# Substitutions in a minibinder against bacterial nitrite reductase

A lone tyrosine, set in a loop between an alanine and a valine, marks this site on bacterial nitrite reductase. The site also includes a largely hydrophobic strand and a group of acidic side chains.

Target sequence: MTMTLSGTATDTVAQPAPVWERACAVTDLEPSWGEAALVRMKQIALFLLSPSEVYAVCHRDPHTDAYVMARGIVGSRGDRPTIASPLHKEVYDLGTGECFTDPNLFLRTFQTRIVGGFIEVAV

Starting minibinder, 81 residues: MYFVVYFFDGKPFVQLAEDYEEDDDNLYLIDRNTGEVVATLPKKDNDFKVFKEPSEEFRKFAKKNVRLKFEGSYILYSIKR

In silico complex, binder last:
């Protein structure tokens, strides 16, 4: 018997397929300088940290409800890249959305990929 | 779709809203489909201007202040450096 021509049995719970949408061209971003994009009615802040390192977070700062994150300050805490809100200095992990300064706050993140010179986000 | 422009500590910011309501104390951003308030922006120490896209007034403001790029599937709308 071949050991599983179709591979591992699929999960019986359907997983939602991501909807990938273009959010901007890679050339629209400068290193560590955020841009705000409206993609499928979602306001997303995009950060290019290196030629292949892109992060997407909600533009809305959950601390203030203000949509300002694209103008936040990129930094790091250890090897974790961060984004600090420009209004109240709350600091979020760019990859996980964890807030380092308030454990009750969470910044929504989006999966990203680069396809054909464009940054796409899973929305 | 509306562009909401405000100044915080002298710095300009731009965000988008599908719809909005306001009272003396706050600007409320509204999800058009559900009618739910998705953001409450206090007017204390802030001066909001709300523009309906694609008004000529907004485009004139944005020419100087906002990086606007319209593509079929996305819009860039960040404050210029």
């Amino acid at each position: 018997m071949t050991m599983t021509l179709s591979g591992t049995a699929t999960d019986t719970v359907a997983q939602p397929a991501p909807v990938w949408e273009r959010a901007c061209a890679v050339t629209d971003l400068e290193p560590s300088w955020g841009e705000a994009a409206l993609v499928r009615m979602k306001q997303i802040a995009l950060f290019l940290l290196s030629p292949s390192e892109v992060y997407a977070v909600c533009h809305r700062d959950p601390h203030t409800d203000a949509y300002v994150m694209a103008r936040g300050i990129v930094g790091s805490r250890g090897d974790r890249p961060t984004i600090a809100s420009p209004l109240h200095k709350e600091v979020y992990d760019l990859g996980t959305g964890e807030c380092f300064t308030d454990p009750n706050l969470f910044l929504r993140t989006f999966q990203t990929r680069i396809v054909g010179g464009f940054i796409e986000v899973a929305v | 779709m509306y562009f909401v422009v405000y100044f915080f500590d002298g710095k300009p910011f731009v965000q988008l809203a599908e719809d909005y309501e306001e009272d003396d104390d706050n600007l409320y951003l509204i999800d058009r489909n559900t009618g739910e308030v998705v953001a409450t922006l206090p007017k204390k120490d802030n001066d909001f201007k709300v523009f309906k896209e694609p008004s000529e007034e907004f485009r004139k403001f944005a020419k100087k202040n906002v990086r606007l790029k319209f593509e079929g599937s996305y819009i860039l709308y960040s404050i210029k450096r």

Every structure and every change in binding described here is a computed prediction, and none has been measured.

At the start, binder Gln15 lies against that tyrosine, target Tyr67. Binder Ile75 and Phe-like aromatic Tyr77 pair backbone to backbone with target Leu38 and Ala36, while binder Arg67, Lys69 and Arg81 meet the acidic residues. Each design is built on the current lead, initially this sequence, and all substitutions are in the binder.

## Leu16Asn

Predicted affinity following Leu16Asn turns out far lower. Leu16, on the binder's second strand, rests against target Leu38 and Gln43, and its backbone hydrogen-bonds to Gln43. The variant cannot be placed reliably on the target. A polar amide is probably a poor partner for the target's leucine.

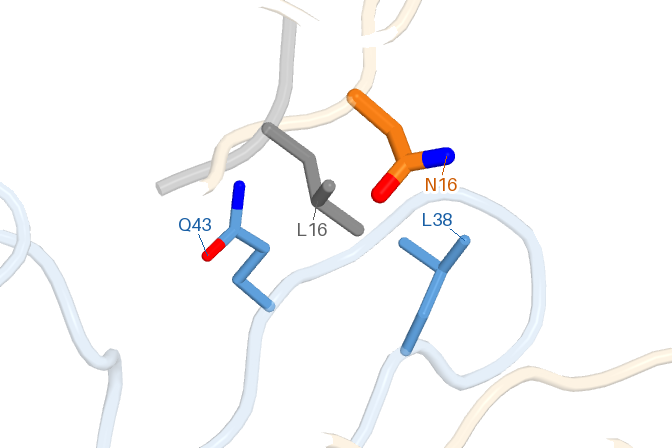
Leu16Asn beside target Leu38 and Gln43, with the old side chain gray, the new one orange and target residues blue. Each close-up shows one of several predicted models, with close polar atoms joined by dashes; a bond that most other predictions lack is treated as absent in the text.

## Val14Tyr

The Val14Tyr variant's modelled affinity decreases sharply. Val14, on the same strand, only grazes target His59 and Tyr67, and with tyrosine no convincing complex emerges. The large ring may simply lack room.

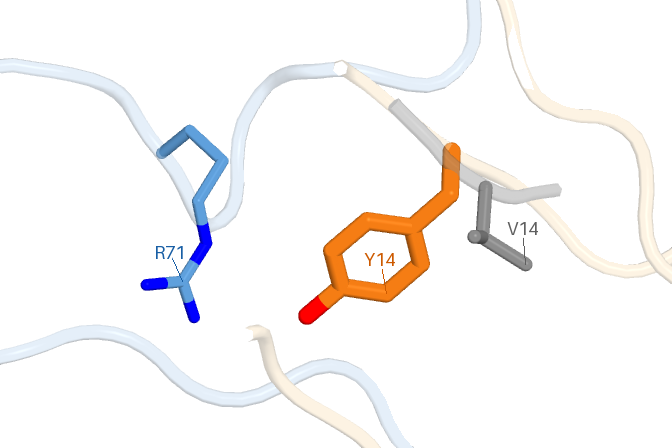
Val14Tyr, shown with target Arg71.

## Ala39Ser and Tyr77Phe

For Ala39Ser with Tyr77Phe, the predicted binding verdict is favorable. Ala39, on the fifth strand, hardly reaches the target, whereas serine hydrogen-bonds to the backbone of target Asp65 and lies against target Tyr67. The neighboring binder Thr40 loses its backbone bond to Asp65.

Phe77 gives up tyrosine's hydrogen bond to target Gln43 but keeps the strand pairing and the packing against target Ala36, Ala37, Leu38, Gln43 and His59. Either substitution could account for the gain, and both enter the current lead.

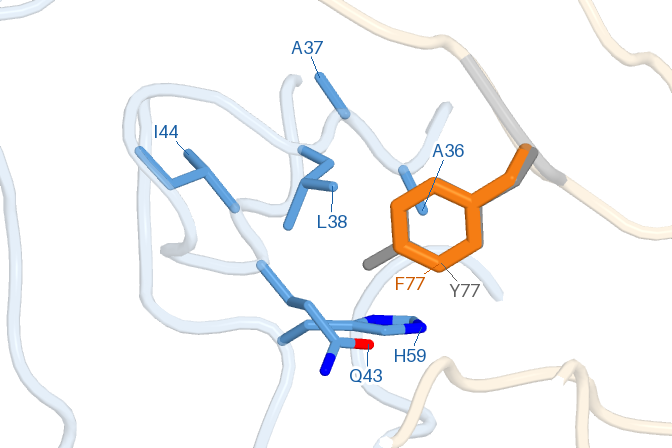
Tyr77Phe among target Ala36, Ala37, Leu38, Gln43, Ile44 and His59.

## Phe13Leu and Leu16Arg

Together, Phe13Leu and Leu16Arg greatly reduce predicted affinity. Phe13, on the second strand, sits among target Val68, Arg71, Pro86 and Leu87. Leucine offers that patch less surface, while Arg16 brings a charge to the position facing target Leu38. The design has no dependable bound arrangement, and either change could be responsible.

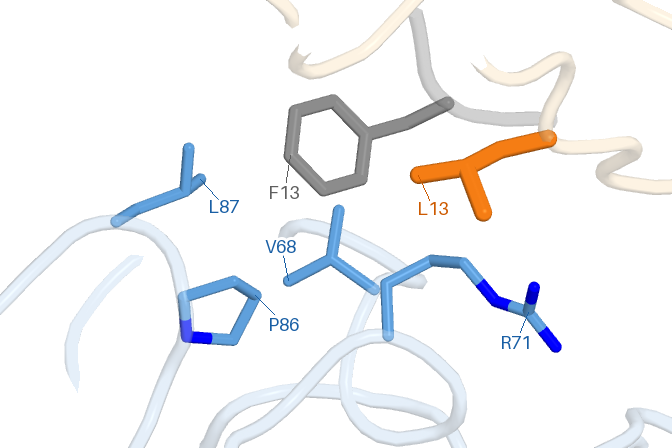
Phe13Leu with target Val68, Arg71, Pro86 and Leu87.

## Tyr6Gly

Relative to the current lead, Tyr6Gly is predicted to strongly disfavor complex formation. Tyr6 touches target Ala66 and Val68 in the starting design but has no persistent target contact in the current lead, so lost contacts do not explain why the variant fails to dock clearly. Glycine may instead destabilize the binder's first strand.

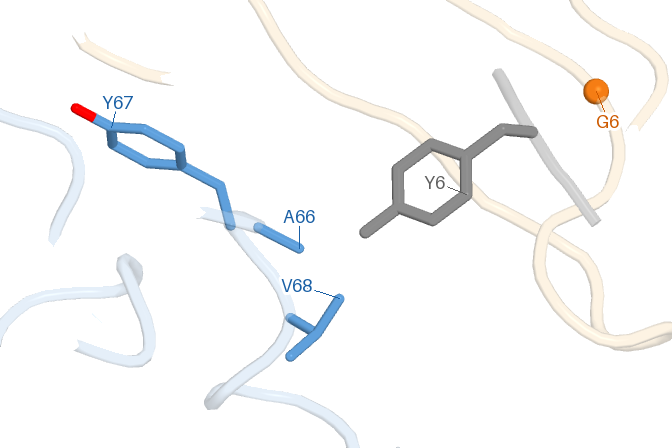
Tyr6Gly, overlaid on the earlier design's pose, with target Ala66, Tyr67 and Val68.

## Gln15Met

Computed affinity following Gln15Met turns out far higher. Both side chains lie against target Tyr67, but methionine's flexible, nonpolar thioether plausibly suits an aromatic ring better than an amide does. Elsewhere, binder Thr40 regains its backbone bond to target Asp65, and binder Leu41 settles against target Ala66. Met15 joins the current lead.

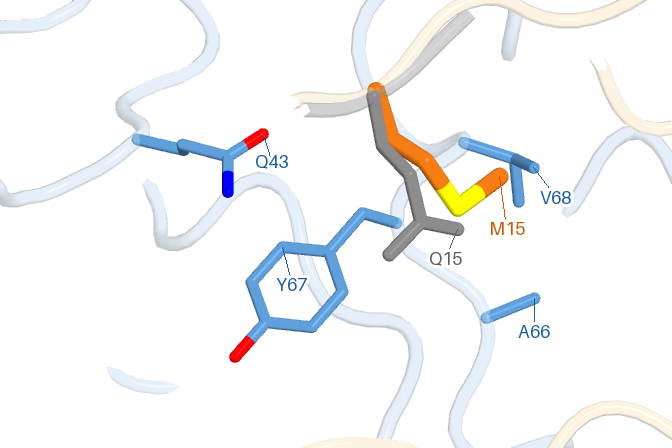
Gln15Met with target Gln43, Ala66, Tyr67 and Val68.

## Arg67Tyr

The Arg67Tyr variant's predicted affinity decreases. Binder Arg67, on the seventh strand, forms salt bridges with target Asp28 and Glu35 and hydrogen-bonds to the Asp28 backbone. Tyrosine merely leans on Glu35, which suggests that these acids need a positive partner.

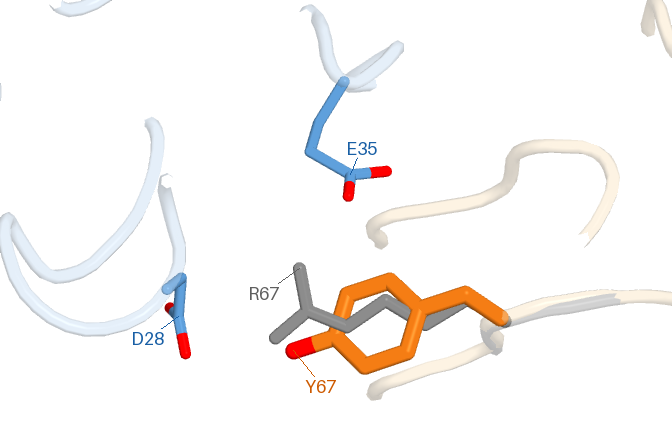
Arg67Tyr with target Asp28 and Glu35.

## Leu16Pro

For Leu16Pro, the computed binding verdict is strongly unfavorable. Leucine's packing on target Leu38 and backbone bond to target Gln43 give way to an uncertain placement of the whole binder. Proline lacks a backbone NH and distorts strands, which likely outweighs its nonpolar character.

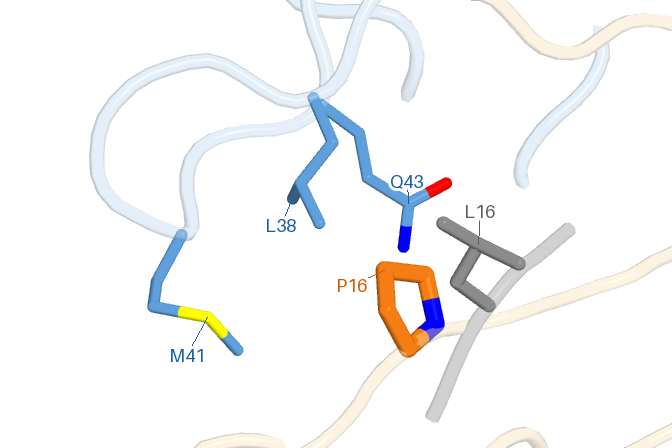
Leu16Pro with target Leu38, Met41 and Gln43.

## Val38Gln

The Val38Gln substitution is about neutral for predicted affinity. On the fifth strand, valine and glutamine alike only brush target Arg60, Asp65 and Tyr67, so the amide apparently finds no useful partner. The current lead keeps valine.

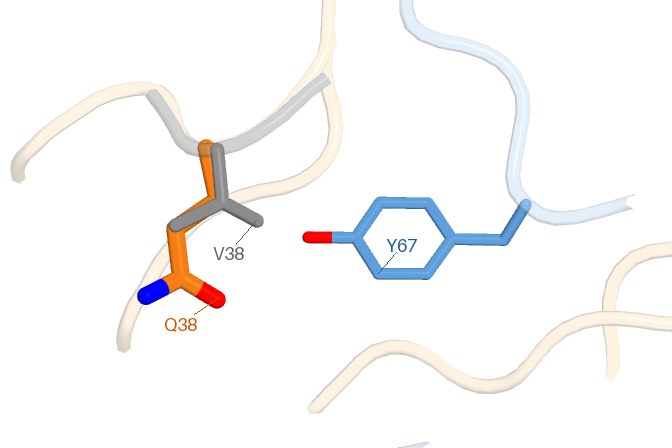
Val38Gln beside target Tyr67.

## Phe77Trp and Ser78Trp

Against the current lead, Phe77Trp with Ser78Trp is expected to strongly disfavor complex formation. Trp77 keeps the backbone pairing with target Ala36 but loses phenylalanine's packing against target Leu38, Gln43 and His59. Trp78 rests on target Glu35 without serine's hydrogen bonds to that residue and to the Ala36 backbone. Binder Glu18, Thr40 and Arg67 also lose contacts. Together, the indoles seem too bulky for the paired strand.

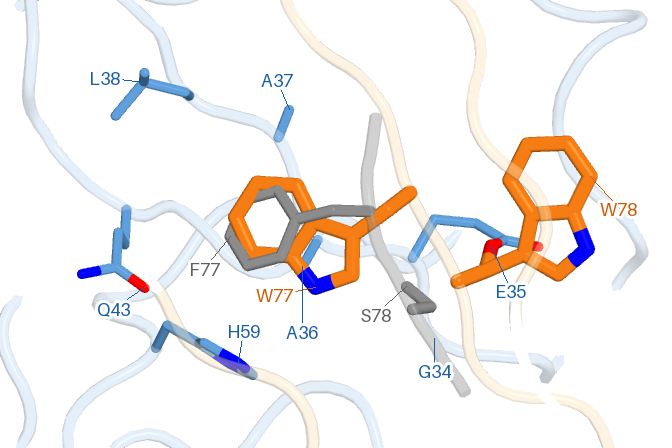
Phe77Trp and Ser78Trp with target Glu35, Ala36, Ala37, Leu38, Gln43 and His59.

## Leu16Val

Predicted affinity following Leu16Val turns out higher. Valine preserves the packing against target Leu38 and Gln43 and the backbone bond to Gln43, so the contacts do not explain the gain. Its beta-branched shape may steady the strand while keeping the position hydrophobic. Val16 is carried forward.

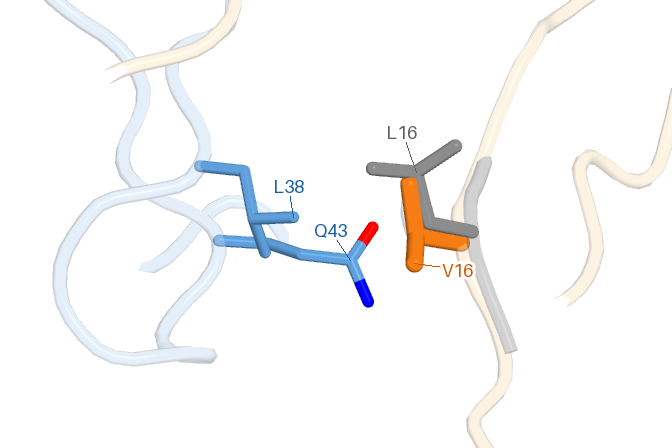
Leu16Val with target Leu38 and Gln43.

## Phe77Asn

The Phe77Asn variant's modelled affinity decreases steeply. The ring's packing and the backbone pairing with target Ala36 disappear, and the binder shifts, leaving Asn77 just within reach of target Glu35 and Arg71. Binder Tyr74 now pairs with target Leu38, while binder Val14 and Thr40 lose backbone bonds to the target. The phenyl ring probably helps hold the strands in register.

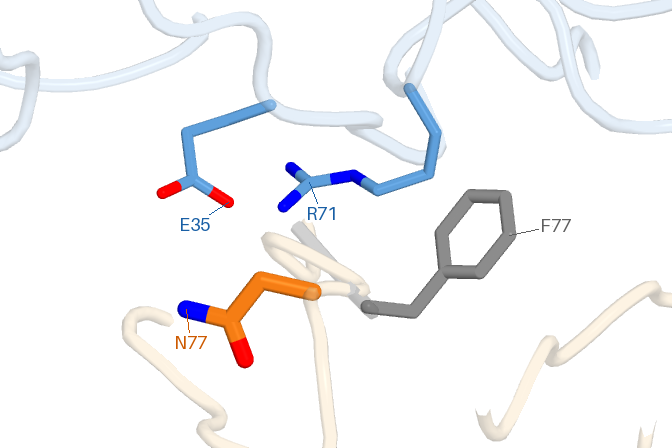
Phe77Asn, with the old binder overlaid on the new pose, beside target Glu35 and Arg71.

## Thr40Asn and Tyr74Ser

For Thr40Asn with Tyr74Ser, the predicted binding verdict is unfavorable. Asn40 loses the backbone bond to target Asp65. In a binder loop, Tyr74 covers target Arg22, Ala23 and Cys24, whereas serine packs only against Ala23 and hydrogen-bonds to the Arg22 backbone. Other contacts come and go, and the cost cannot be assigned to either substitution alone.

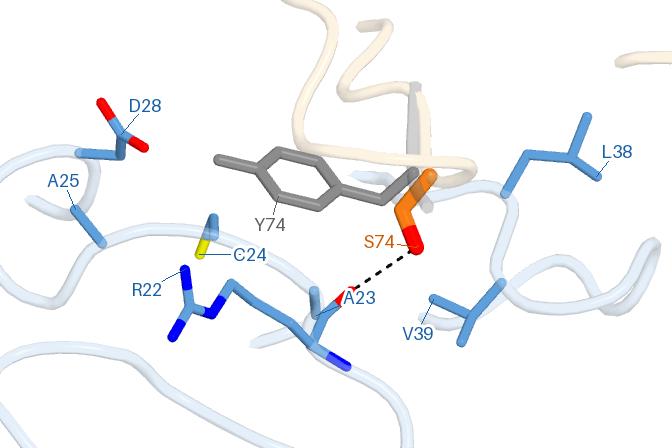
Tyr74Ser with target Arg22, Ala23, Cys24 and their neighbors.

## Leu29Ala and Arg81Asn

Leu29Ala and Arg81Asn together greatly reduce computed affinity. The binder's terminal Arg81 forms a salt bridge with target Glu30 and lies against target Trp33, and the short, neutral asparagine does neither. Leu29, on the fourth strand, only skims target Tyr67, but trimming it may weaken the binder's fold, so both changes could contribute.

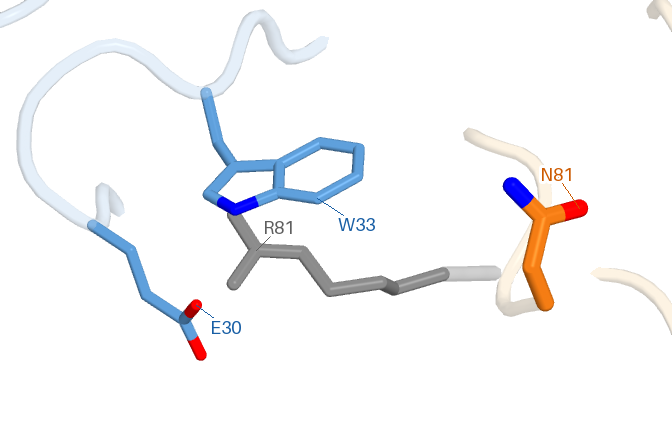
Arg81Asn with target Glu30 and Trp33.

## Val38Ala

Relative to the current lead, Val38Ala is predicted to leave complex formation essentially unaffected. In this lead, the Val38 backbone hydrogen-bonds to target Arg60, while alanine makes only glancing contact with target Arg60, Asp65 and Tyr67. As with glutamine, side-chain identity seems to matter little here, and valine stays.

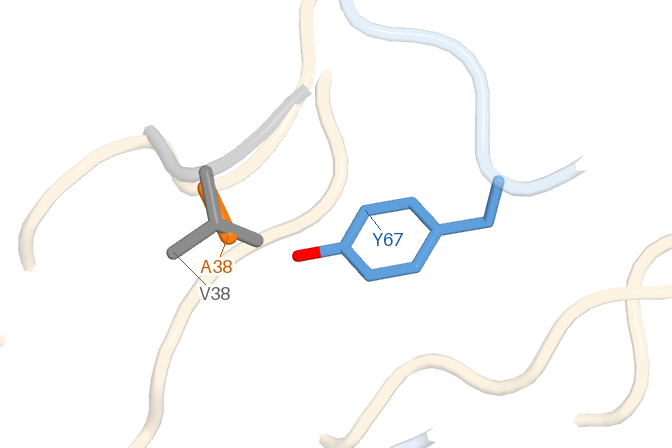
Val38Ala beside target Tyr67.

## Leu76Phe and Arg81Leu

Modelled affinity following Leu76Phe and Arg81Leu turns out far lower. On the paired strand, Phe76 keeps leucine's contacts with target Cys24 and Asp28 but trades target Ala37 for target Leu29 and Glu35. Leu81 loses hold of target Glu30 and Trp33. Both designs lacking Arg81 fare badly, which points to its importance, although neither isolates it.

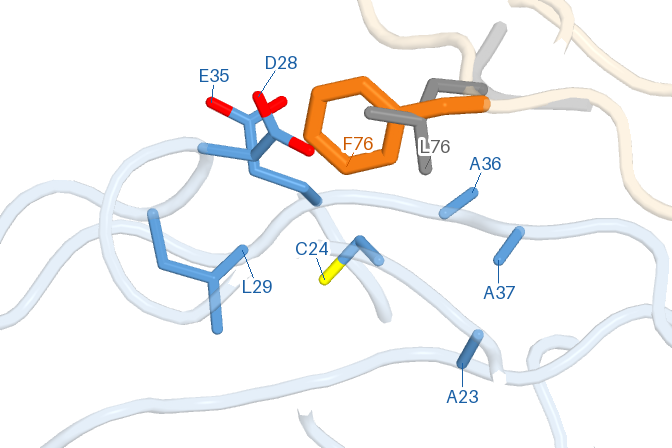
Leu76Phe with target Cys24, Asp28, Leu29, Glu35 and Ala37.

## Ser78Arg

The Ser78Arg variant's predicted affinity decreases greatly. Arginine gains salt bridges with target Glu30 and Glu35 but gives up serine's hydrogen bond to the backbone of target Ala36. Binder Val16, Thr40 and Phe77 lose contacts with target Leu38, Asp65 and His59, respectively. Accommodating the long side chain probably loosens the wider interface, despite the matching charge.

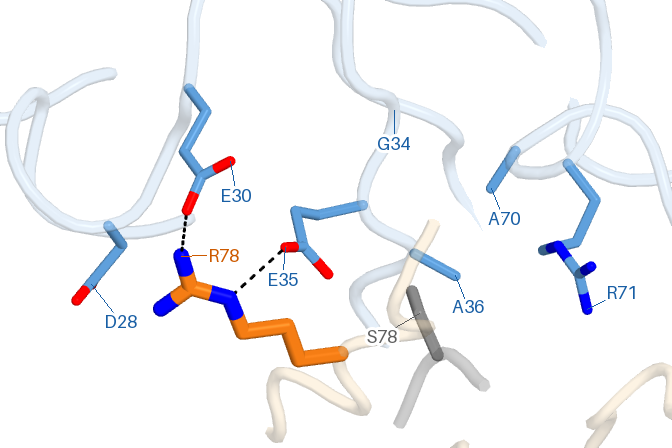
Ser78Arg with target Glu30, Glu35, Ala36 and their neighbors.

## Phe13Tyr and Val16Met

For Phe13Tyr with Val16Met, the computed binding verdict is about neutral. Tyr13 meets the same target residues as phenylalanine. Met16 retains the packing on target Leu38 and the backbone bond to target Gln43, though it no longer packs against Gln43. Both may be tolerated, or their effects may cancel, and neither is carried forward.

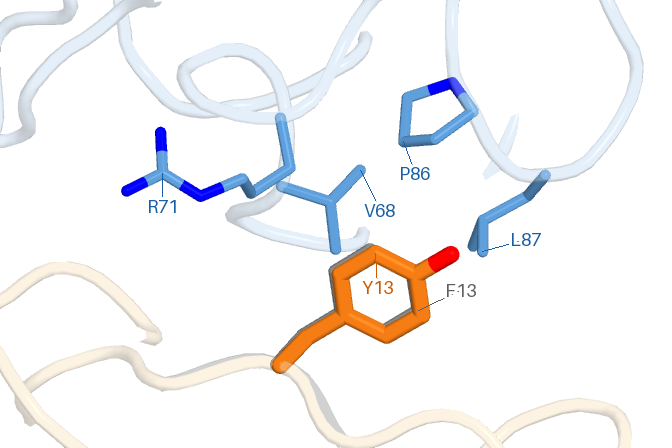
Phe13Tyr with target Val68, Arg71, Pro86 and Leu87.

## The final design and what the target wants

The best design overall carries Gln15Met, Leu16Val, Ala39Ser and Tyr77Phe. Its interface is modelled with confidence, and its predicted binding is far better than that of the starting design.

Final sequence: MYFVVYFFDGKPFVMVAEDYEEDDDNLYLIDRNTGEVVSTLPKKDNDFKVFKEPSEEFRKFAKKNVRLKFEGSYILFSIKR

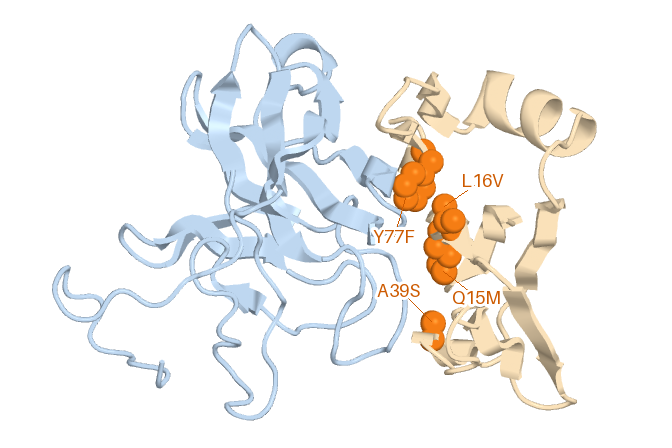
The final complex, with the target pale blue, the binder pale orange and side chains that differ from the start as orange spheres.

The predictions favor a binder that pairs positions 75 to 77 with the target strand from Ala36 to Leu38, with a phenyl ring at 77 and a small hydrogen-bonding serine at 78. On the second strand, they favor an aromatic residue at 13, methionine at 15 against target Tyr67, and a nonpolar, strand-forming residue such as valine at 16. Binder Ser39, Thr40 and Tyr74 also belong to the favored interface, though each is varied only alongside another position. The target's acidic residues are best met by arginine at binder position 67 and probably at 81, while binder position 38 is permissive.

The predictions argue against asparagine at binder positions 16 and 77, proline at 16, glycine at 6, and bulky side chains at 14 and 78. They also suggest that a new salt bridge is a poor trade when it disturbs backbone hydrogen bonds and packing across the interface.